Substitutions in an antibody Fv modelled against Escherichia coli YhbY

An arginine with glutamates on either side of it along a helix is the most distinctive residue of this site on YhbY, an RNA-binding protein from Escherichia coli. The site also takes in a neighboring loop and the start of another helix.

Target sequence: MNLSTKQKQHLKGLAHPLKPVVLLGSNGLTEGVLAEIEQALEHHELIKVKIATEDRETKTLIVEAIVRETGACNVQVIGKTLVLYRPTKERKISLPR

Starting Fv: VH: QVQLQESGPGLVKPSETLSLTCTVSGFSNKNYAVHWVRQAPGKGLEWLGVISGSGAKLYNTPFTSRLTISVDTSKNQFSLKLSSVTAADTAVYYCARDETSYLDHWGQGTLVTVSS VL: EIVLTQSPDFQSVTPKEKVTITCRASQSVETSLHWYQQKPDQSPKLLIKHASTLESGIPSRFSGSGSGTDFTLTINSLEAEDAATYYCQQGGIGHVTFGQGTKLEIK

The two are predicted to dock like this:
Amino acid sequence: MNLSTKQKQHLKGLAHPLKPVVLLGSNGLTEGVLAEIEQALEHHELIKVKIATEDRETKTLIVEAIVRETGACNVQVIGKTLVLYRPTKERKISLPR
Amino acid sequence: QVQLQESGPGLVKPSETLSLTCTVSGFSNKNYAVHWVRQAPGKGLEWLGVISGSGAKLYNTPFTSRLTISVDTSKNQFSLKLSSVTAADTAVYYCARDETSYLDHWGQGTLVTVSS
Amino acid sequence: EIVLTQSPDFQSVTPKEKVTITCRASQSVETSLHWYQQKPDQSPKLLIKHASTLESGIPSRFSGSGSGTDFTLTINSLEAEDAATYYCQQGGIGHVTFGQGTKLEIK
């Protein structure tokens, strides 16, 4: 799914006060972690995922795997935090046009 | 159907550079990482490194000075260059697709022999 | 670096027997441990992902178990076609390592 720059900016604003709801440990993206991300996306549509790695290349690889497996949009990556968005049928978050 | 296929010269002279290409189909190499793994005759699997469609990459430590892995998303290709080869670099070279830390699809492999 | 040590290195086995191969990690990999089968002159094939999840199309006689540092691959009733070399693999922190392999031969 592709978001416009305006839509991403809107989602960044909504995400700013959020706390991470999923934490990836040293084993990275597991089936259990992926299931947590899926459940959180269905409940909140917009979430933060903490990726506990010191290595920038490893973080990028993990982020790409999460986006691929969930179909969520990468709204931004700041430090060790990934902001993900995936709308549900309920459209709990309204996006600008 | 997901497919990966390695290609390159089967014979390389010592001290020269080994160059291989992994051509992928059935998926977007923009969205997946690909690993390079080699296997010397009669030996086990040796991980060389990984690269994603964005160019993010990691190398196995012994190879950091000799190995270059790259990606061309417009051609559905990943590439490997290993410089200053010796007979110890004779192996079957594989590319394989990363899912969530496991390698779900492998190429057929290509044998590279380093010999005078 | 995480070292994976398989046991045994080699085993001569009789069809229909139960076969157990072990993989020990030098530090915890939780459940991020995967198993591959490699038949002669073929590329490796994924059997088990995330310690215990059977890959699609793999016969149910194969199973995996374990977490942390100790893992097992079990073949409950060995078939002649299962003669191959088996590898464990971890990669949960970005760097991949393989075990040294376990070769199974029929007889």

All structures and effects described here are computed by a predictive model, and none is measured in a laboratory. Binder residues are marked heavy or light, and unmarked residues belong to the target. Numbering is sequential along each chain and follows no antibody scheme.

In the starting design, heavy S52 and heavy S54 hydrogen bond to E64, while heavy A56 and heavy L58 rest against E57, T60 and L61. R68 lies against heavy Y32 and forms a salt bridge with heavy E99. Light E30 meets N27, and light H50 meets E31.

Heavy N31→Y leaves predicted binding about the same. Either residue hydrogen bonds to R68 through its backbone, which may explain why the side chain matters little. Heavy T100 gains contact with L34, but the starting design remains the running best.

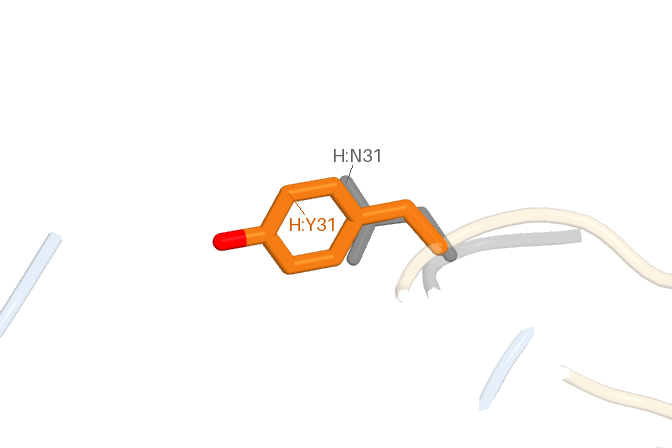
Heavy N31→Y, with no target residue near enough to draw; close-ups show old side chains in gray, new ones in orange and target residues in blue. Throughout, dashed lines are the polar contacts of just the one model drawn; only those that persist from model to model count as bonds in the text.

Heavy G55→Y makes predicted binding much weaker. The glycine only grazes E57, and the mutant has no reliable pose. This turn in heavy CDR2 may need the small size or backbone freedom of glycine.

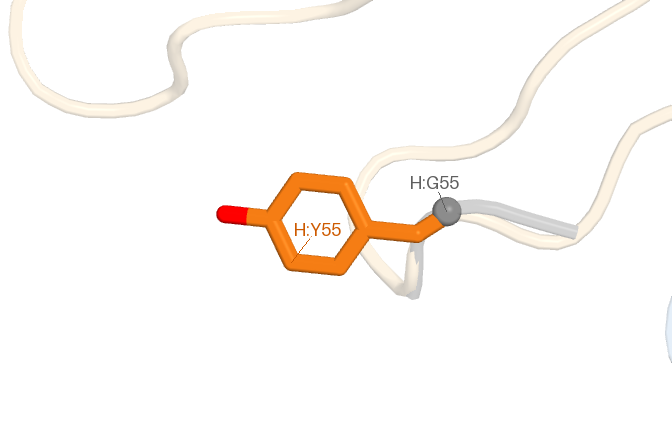
Heavy G55→Y, with no target residue near enough to draw.

With heavy S54→H, predicted binding is again much weaker. The serine hydrogen bonds to E64, whereas the histidine mutant cannot be placed with confidence. A ring probably does not fit where the short hydroxyl meets the carboxylate.

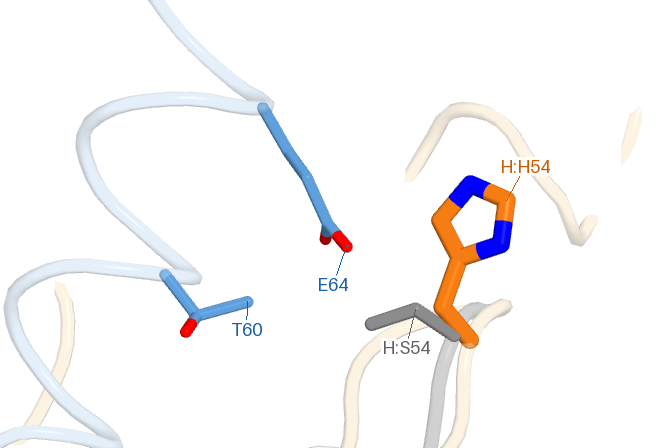
Heavy S54→H with target T60 and E64.

Heavy L58→W with heavy D98→Q greatly weakens predicted binding. Beforehand, the leucine lies against E57 and L61 and the aspartate brushes R68; afterward, no dependable complex emerges. Either added bulk or lost charge could be responsible.

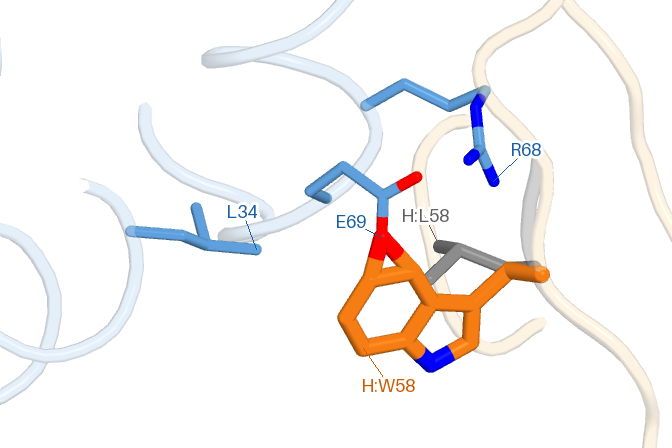
Heavy L58→W with target L34, R68 and E69, the old binder overlaid on the new pose.

Together, heavy K57→Y, light T53→R and light I93→N give stronger predicted binding. Heavy 57 keeps its backbone hydrogen bond to E57, and light N93 only skims S26 to G28 and T58, the last of which the isoleucine also brushed. Light R53 lies against E31 and forms a salt bridge where threonine hardly reached. Light E30 also gains contact with T30, heavy T100 with L34, and light S32 with the L29 backbone. The new charge pair is a plausible contributor, although this mutant does not isolate it. All three substitutions enter the running best.

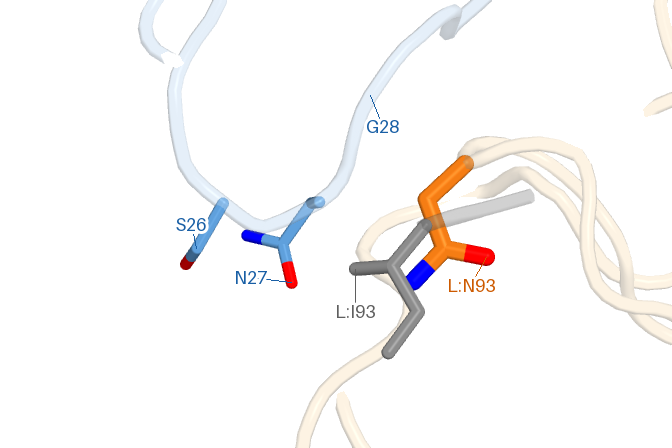
Light I93→N with target S26, N27 and G28.

Heavy A56→Y combined with light H50→K leaves predicted binding far weaker. The alanine sits against T60 and L61 and the histidine against T30 and E31, but the mutant has no trustworthy placement. Tyrosine may crowd the helix, though the lysine could also be at fault.

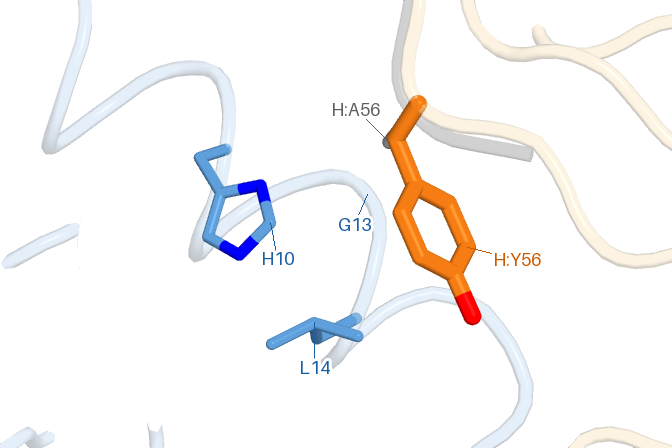
Heavy A56→Y with target H10, G13 and L14, the old binder overlaid on the new pose.

Light R53→Y sharply weakens predicted binding. It removes the arginine that pairs with E31, and the pose becomes uncertain. A neutral ring cannot replace that salt bridge, which supports a role for positive charge here.

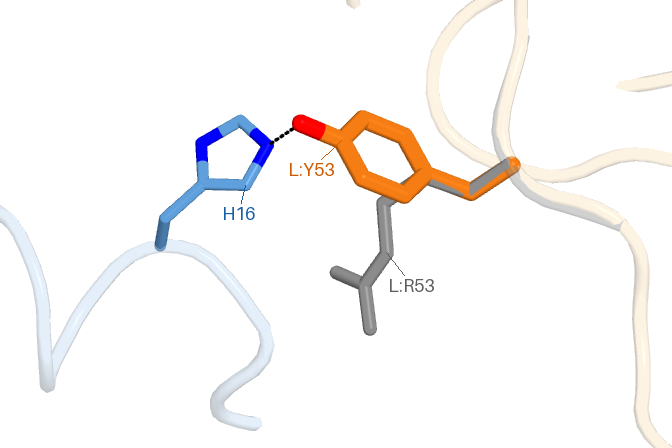
Light R53→Y with target H16, the old binder overlaid on the new pose.

For heavy E99→W, predicted binding is probably weaker. The glutamate bonds to R68 through its backbone but sits near the like charge of E69. Tryptophan lies against both and hydrogen bonds to E69, while heavy D98 gains a salt bridge to R68. Losses elsewhere may outweigh this: heavy T100 leaves L34, light S32 loses its bond to L29, and light R53 no longer lies closely against E31. The substitution is not kept.

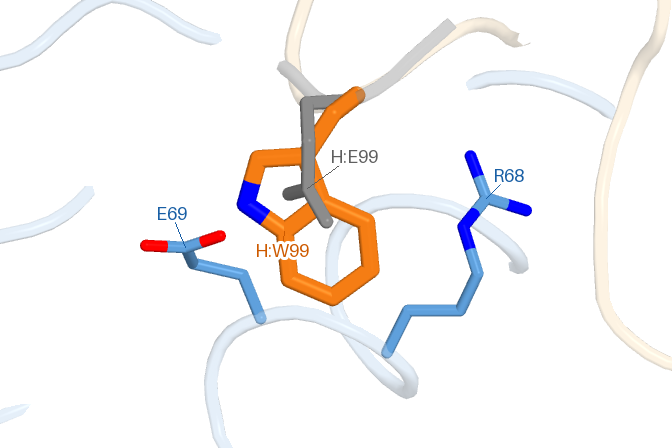
Heavy E99→W with target R68 and E69.

Heavy N31→G with heavy E99→R strengthens predicted binding, and both are carried forward. Each position retains its backbone hydrogen bond to R68. The arginine replaces repulsion from E69 with a salt bridge, at the cost of sitting near the positive R68. That trade may explain the gain, but a contribution from glycine cannot be excluded. The contacts of heavy T100 with L34 and light S32 with L29 disappear here too, so their loss alone need not be harmful.

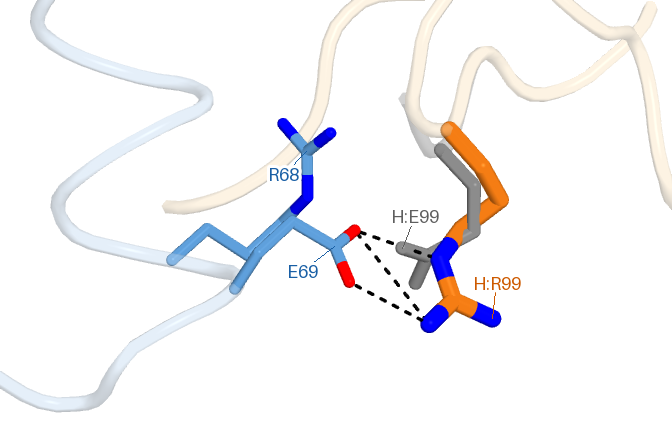
Heavy E99→R with target R68 and E69.

Heavy T100→I makes predicted binding slightly stronger and joins the running best. Threonine rests only on E69, whereas isoleucine also reaches L29, T30 and L34. A larger nonpolar side chain likely suits these leucines, although heavy R99 loses its backbone bond to R68.

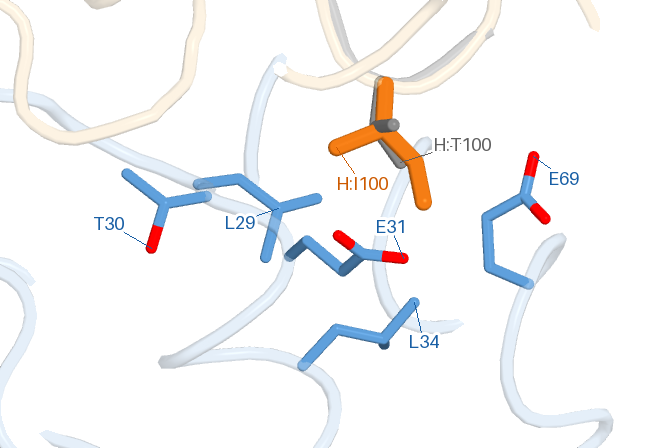
Heavy T100→I with target L29, T30, E31, L34 and E69.

After light N93→H, predicted binding is essentially unchanged, and the running best stands. The asparagine by now hydrogen bonds to the S26 backbone, while histidine only grazes S26, N27 and T58. Other shifts may cancel out: among them, heavy S101 gains a bond to the L29 backbone as heavy I100 leaves L34.

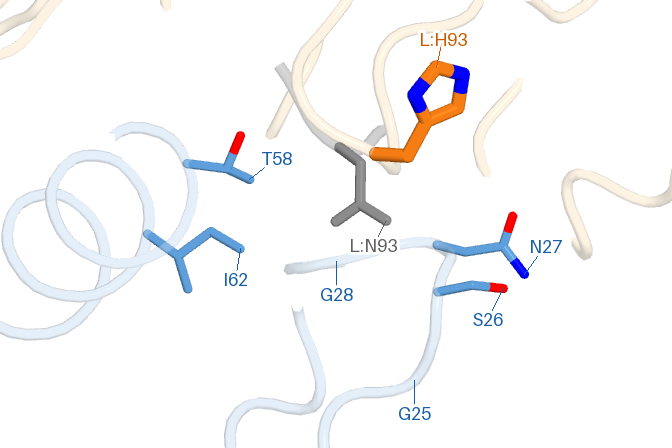
Light N93→H with target G25 to G28, T58 and I62.

The mutant carrying heavy A56→S, heavy D98→E and heavy R99→E has much weaker predicted binding. Serine keeps the contact with T60 but loses L61, heavy 98 still hardly reaches R68, and heavy I100 leaves L34. Heavy E99 recovers the backbone bond to R68 but exchanges the E69 salt bridge for repulsion. This fits a preference for positive charge at heavy 99, without separating the three effects.

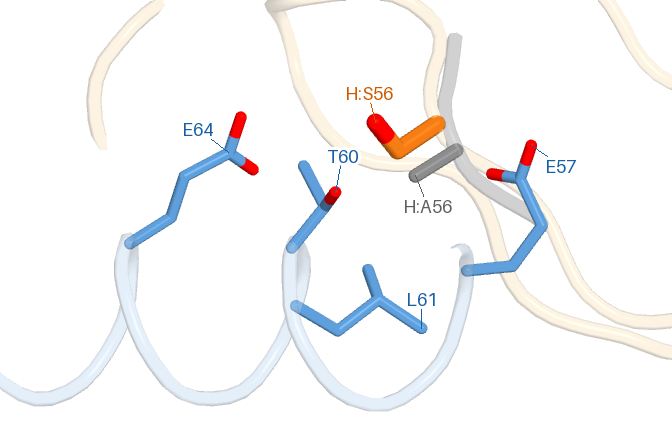
Heavy A56→S with target E57, T60, L61 and E64.

Light N93→Q makes little difference to predicted binding and is not kept. The longer amide bonds to the backbone of L29 instead of S26 and rests against I62. Light K49 gains a salt bridge to E31, while light R53 and heavy I100 lose packing against E31 and L34 respectively. The two arrangements appear comparable.

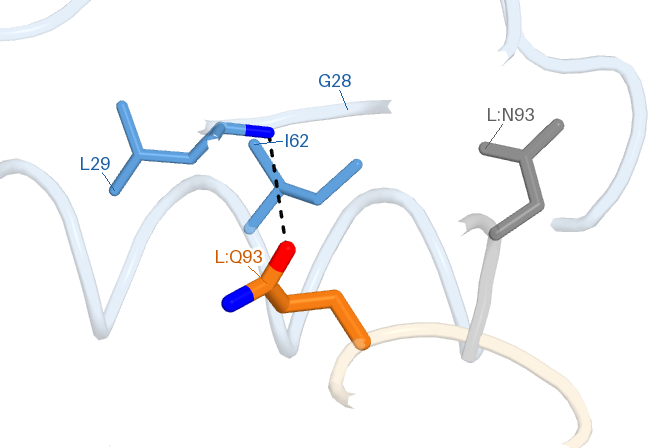
Light N93→Q with target G28, L29 and I62, the old binder overlaid on the new pose.

Pairing heavy S52→H with light N93→T weakens predicted binding. Histidine touches E64 without the serine's hydrogen bond, and threonine leaves S26 for L61 and I62. The bonds from heavy S54 to E64 and from the heavy Y57 backbone to E57 also vanish. Disruption of heavy CDR2 is a likely cause, though the threonine may contribute.

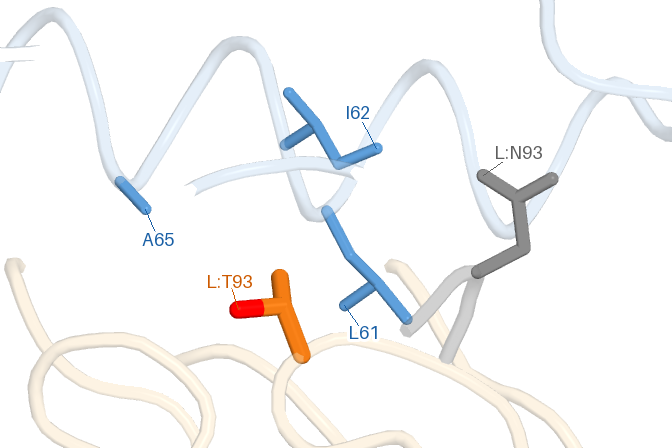
Light N93→T with target L61, I62 and A65, the old binder overlaid on the new pose.

Light G92→F with light N93→E also yields weaker predicted binding. Phenylalanine lies against S26 and N27, where glycine only skimmed the loop. Glutamate bonds to the G28 backbone instead of S26 and touches T58 and I62. These fuller contacts do not explain the decline.

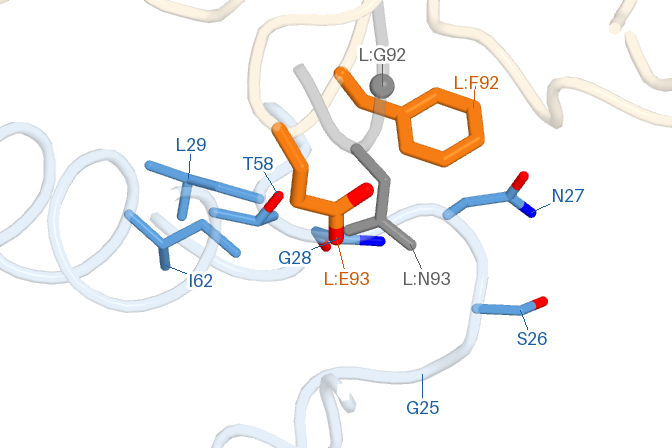
Light G92→F and light N93→E with target G25 to L29, T58 and I62.

Heavy Y57→K, a return to the starting residue, gives stronger predicted binding and becomes the running best. The backbone hydrogen bond to E57 is unchanged, so the contacts offer no explanation, although lysine may be attracted to this acidic surface. The earlier tyrosine was probably carried along by its companion substitutions.

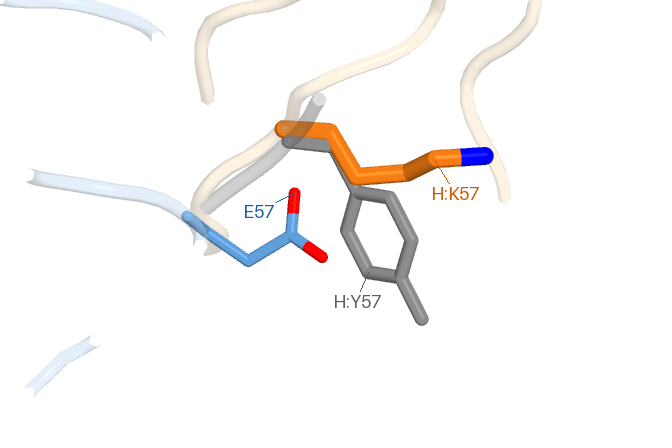
Heavy Y57→K with target E57.

With heavy S101→T and light G94→S, predicted binding holds about level, and neither is retained. Neither original residue has a steady target contact, and of the replacements only threonine brushes L29. Light N93 gains contacts with L29 and I62, while heavy I100 loses T30.

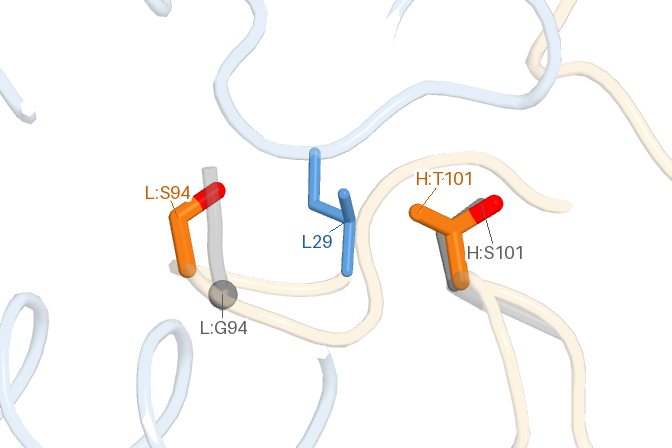
Heavy S101→T and light G94→S with target L29.

The best design overall carries heavy N31→G, heavy E99→R, heavy T100→I, light T53→R and light I93→N. Its predicted binding is much stronger than that of the starting design, and its interface is modelled with confidence.

Final Fv: VH: QVQLQESGPGLVKPSETLSLTCTVSGFSNKGYAVHWVRQAPGKGLEWLGVISGSGAKLYNTPFTSRLTISVDTSKNQFSLKLSSVTAADTAVYYCARDRISYLDHWGQGTLVTVSS VL: EIVLTQSPDFQSVTPKEKVTITCRASQSVETSLHWYQQKPDQSPKLLIKHASRLESGIPSRFSGSGSGTDFTLTINSLEAEDAATYYCQQGGNGHVTFGQGTKLEIK

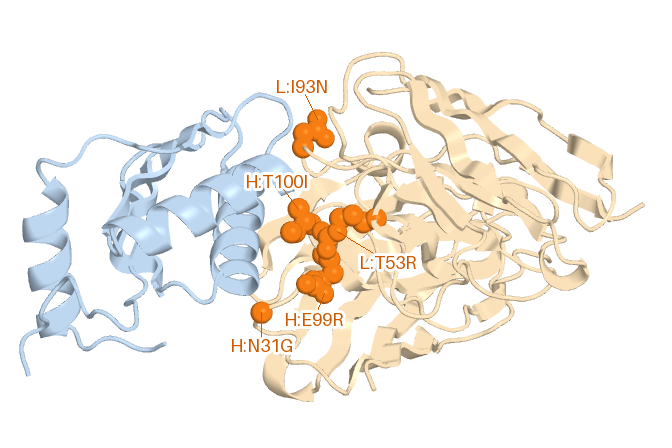
The final complex, with the target in pale blue, the binder in pale orange and side chains that differ from the start as orange spheres.

The predictions favor a binder that meets the target's glutamates with positive charge: arginine at light 53 for E31, arginine at heavy 99 for E69, and lysine rather than tyrosine at heavy 57 near E57. Support for heavy R99 comes only from combined substitutions. E64 is served by the short hydroxyls of heavy S52 and heavy S54, and R68 by the ring of heavy Y32 and the carboxylate of heavy D98. Nonpolar side chains cover the leucines, with heavy I100 on L29 and L34, and heavy A56 and heavy L58 on L61. Light E30 and light H50 complete the interface at N27 and E31.

Light 93 accepts asparagine, histidine or glutamine about equally, and heavy 31 appears tolerant. The predictions disfavor mutants that put rings at heavy 52, 54, 55, 56 or 58, or that remove either introduced arginine. Extra contact alone is a poor guide, particularly around light 92 and 93.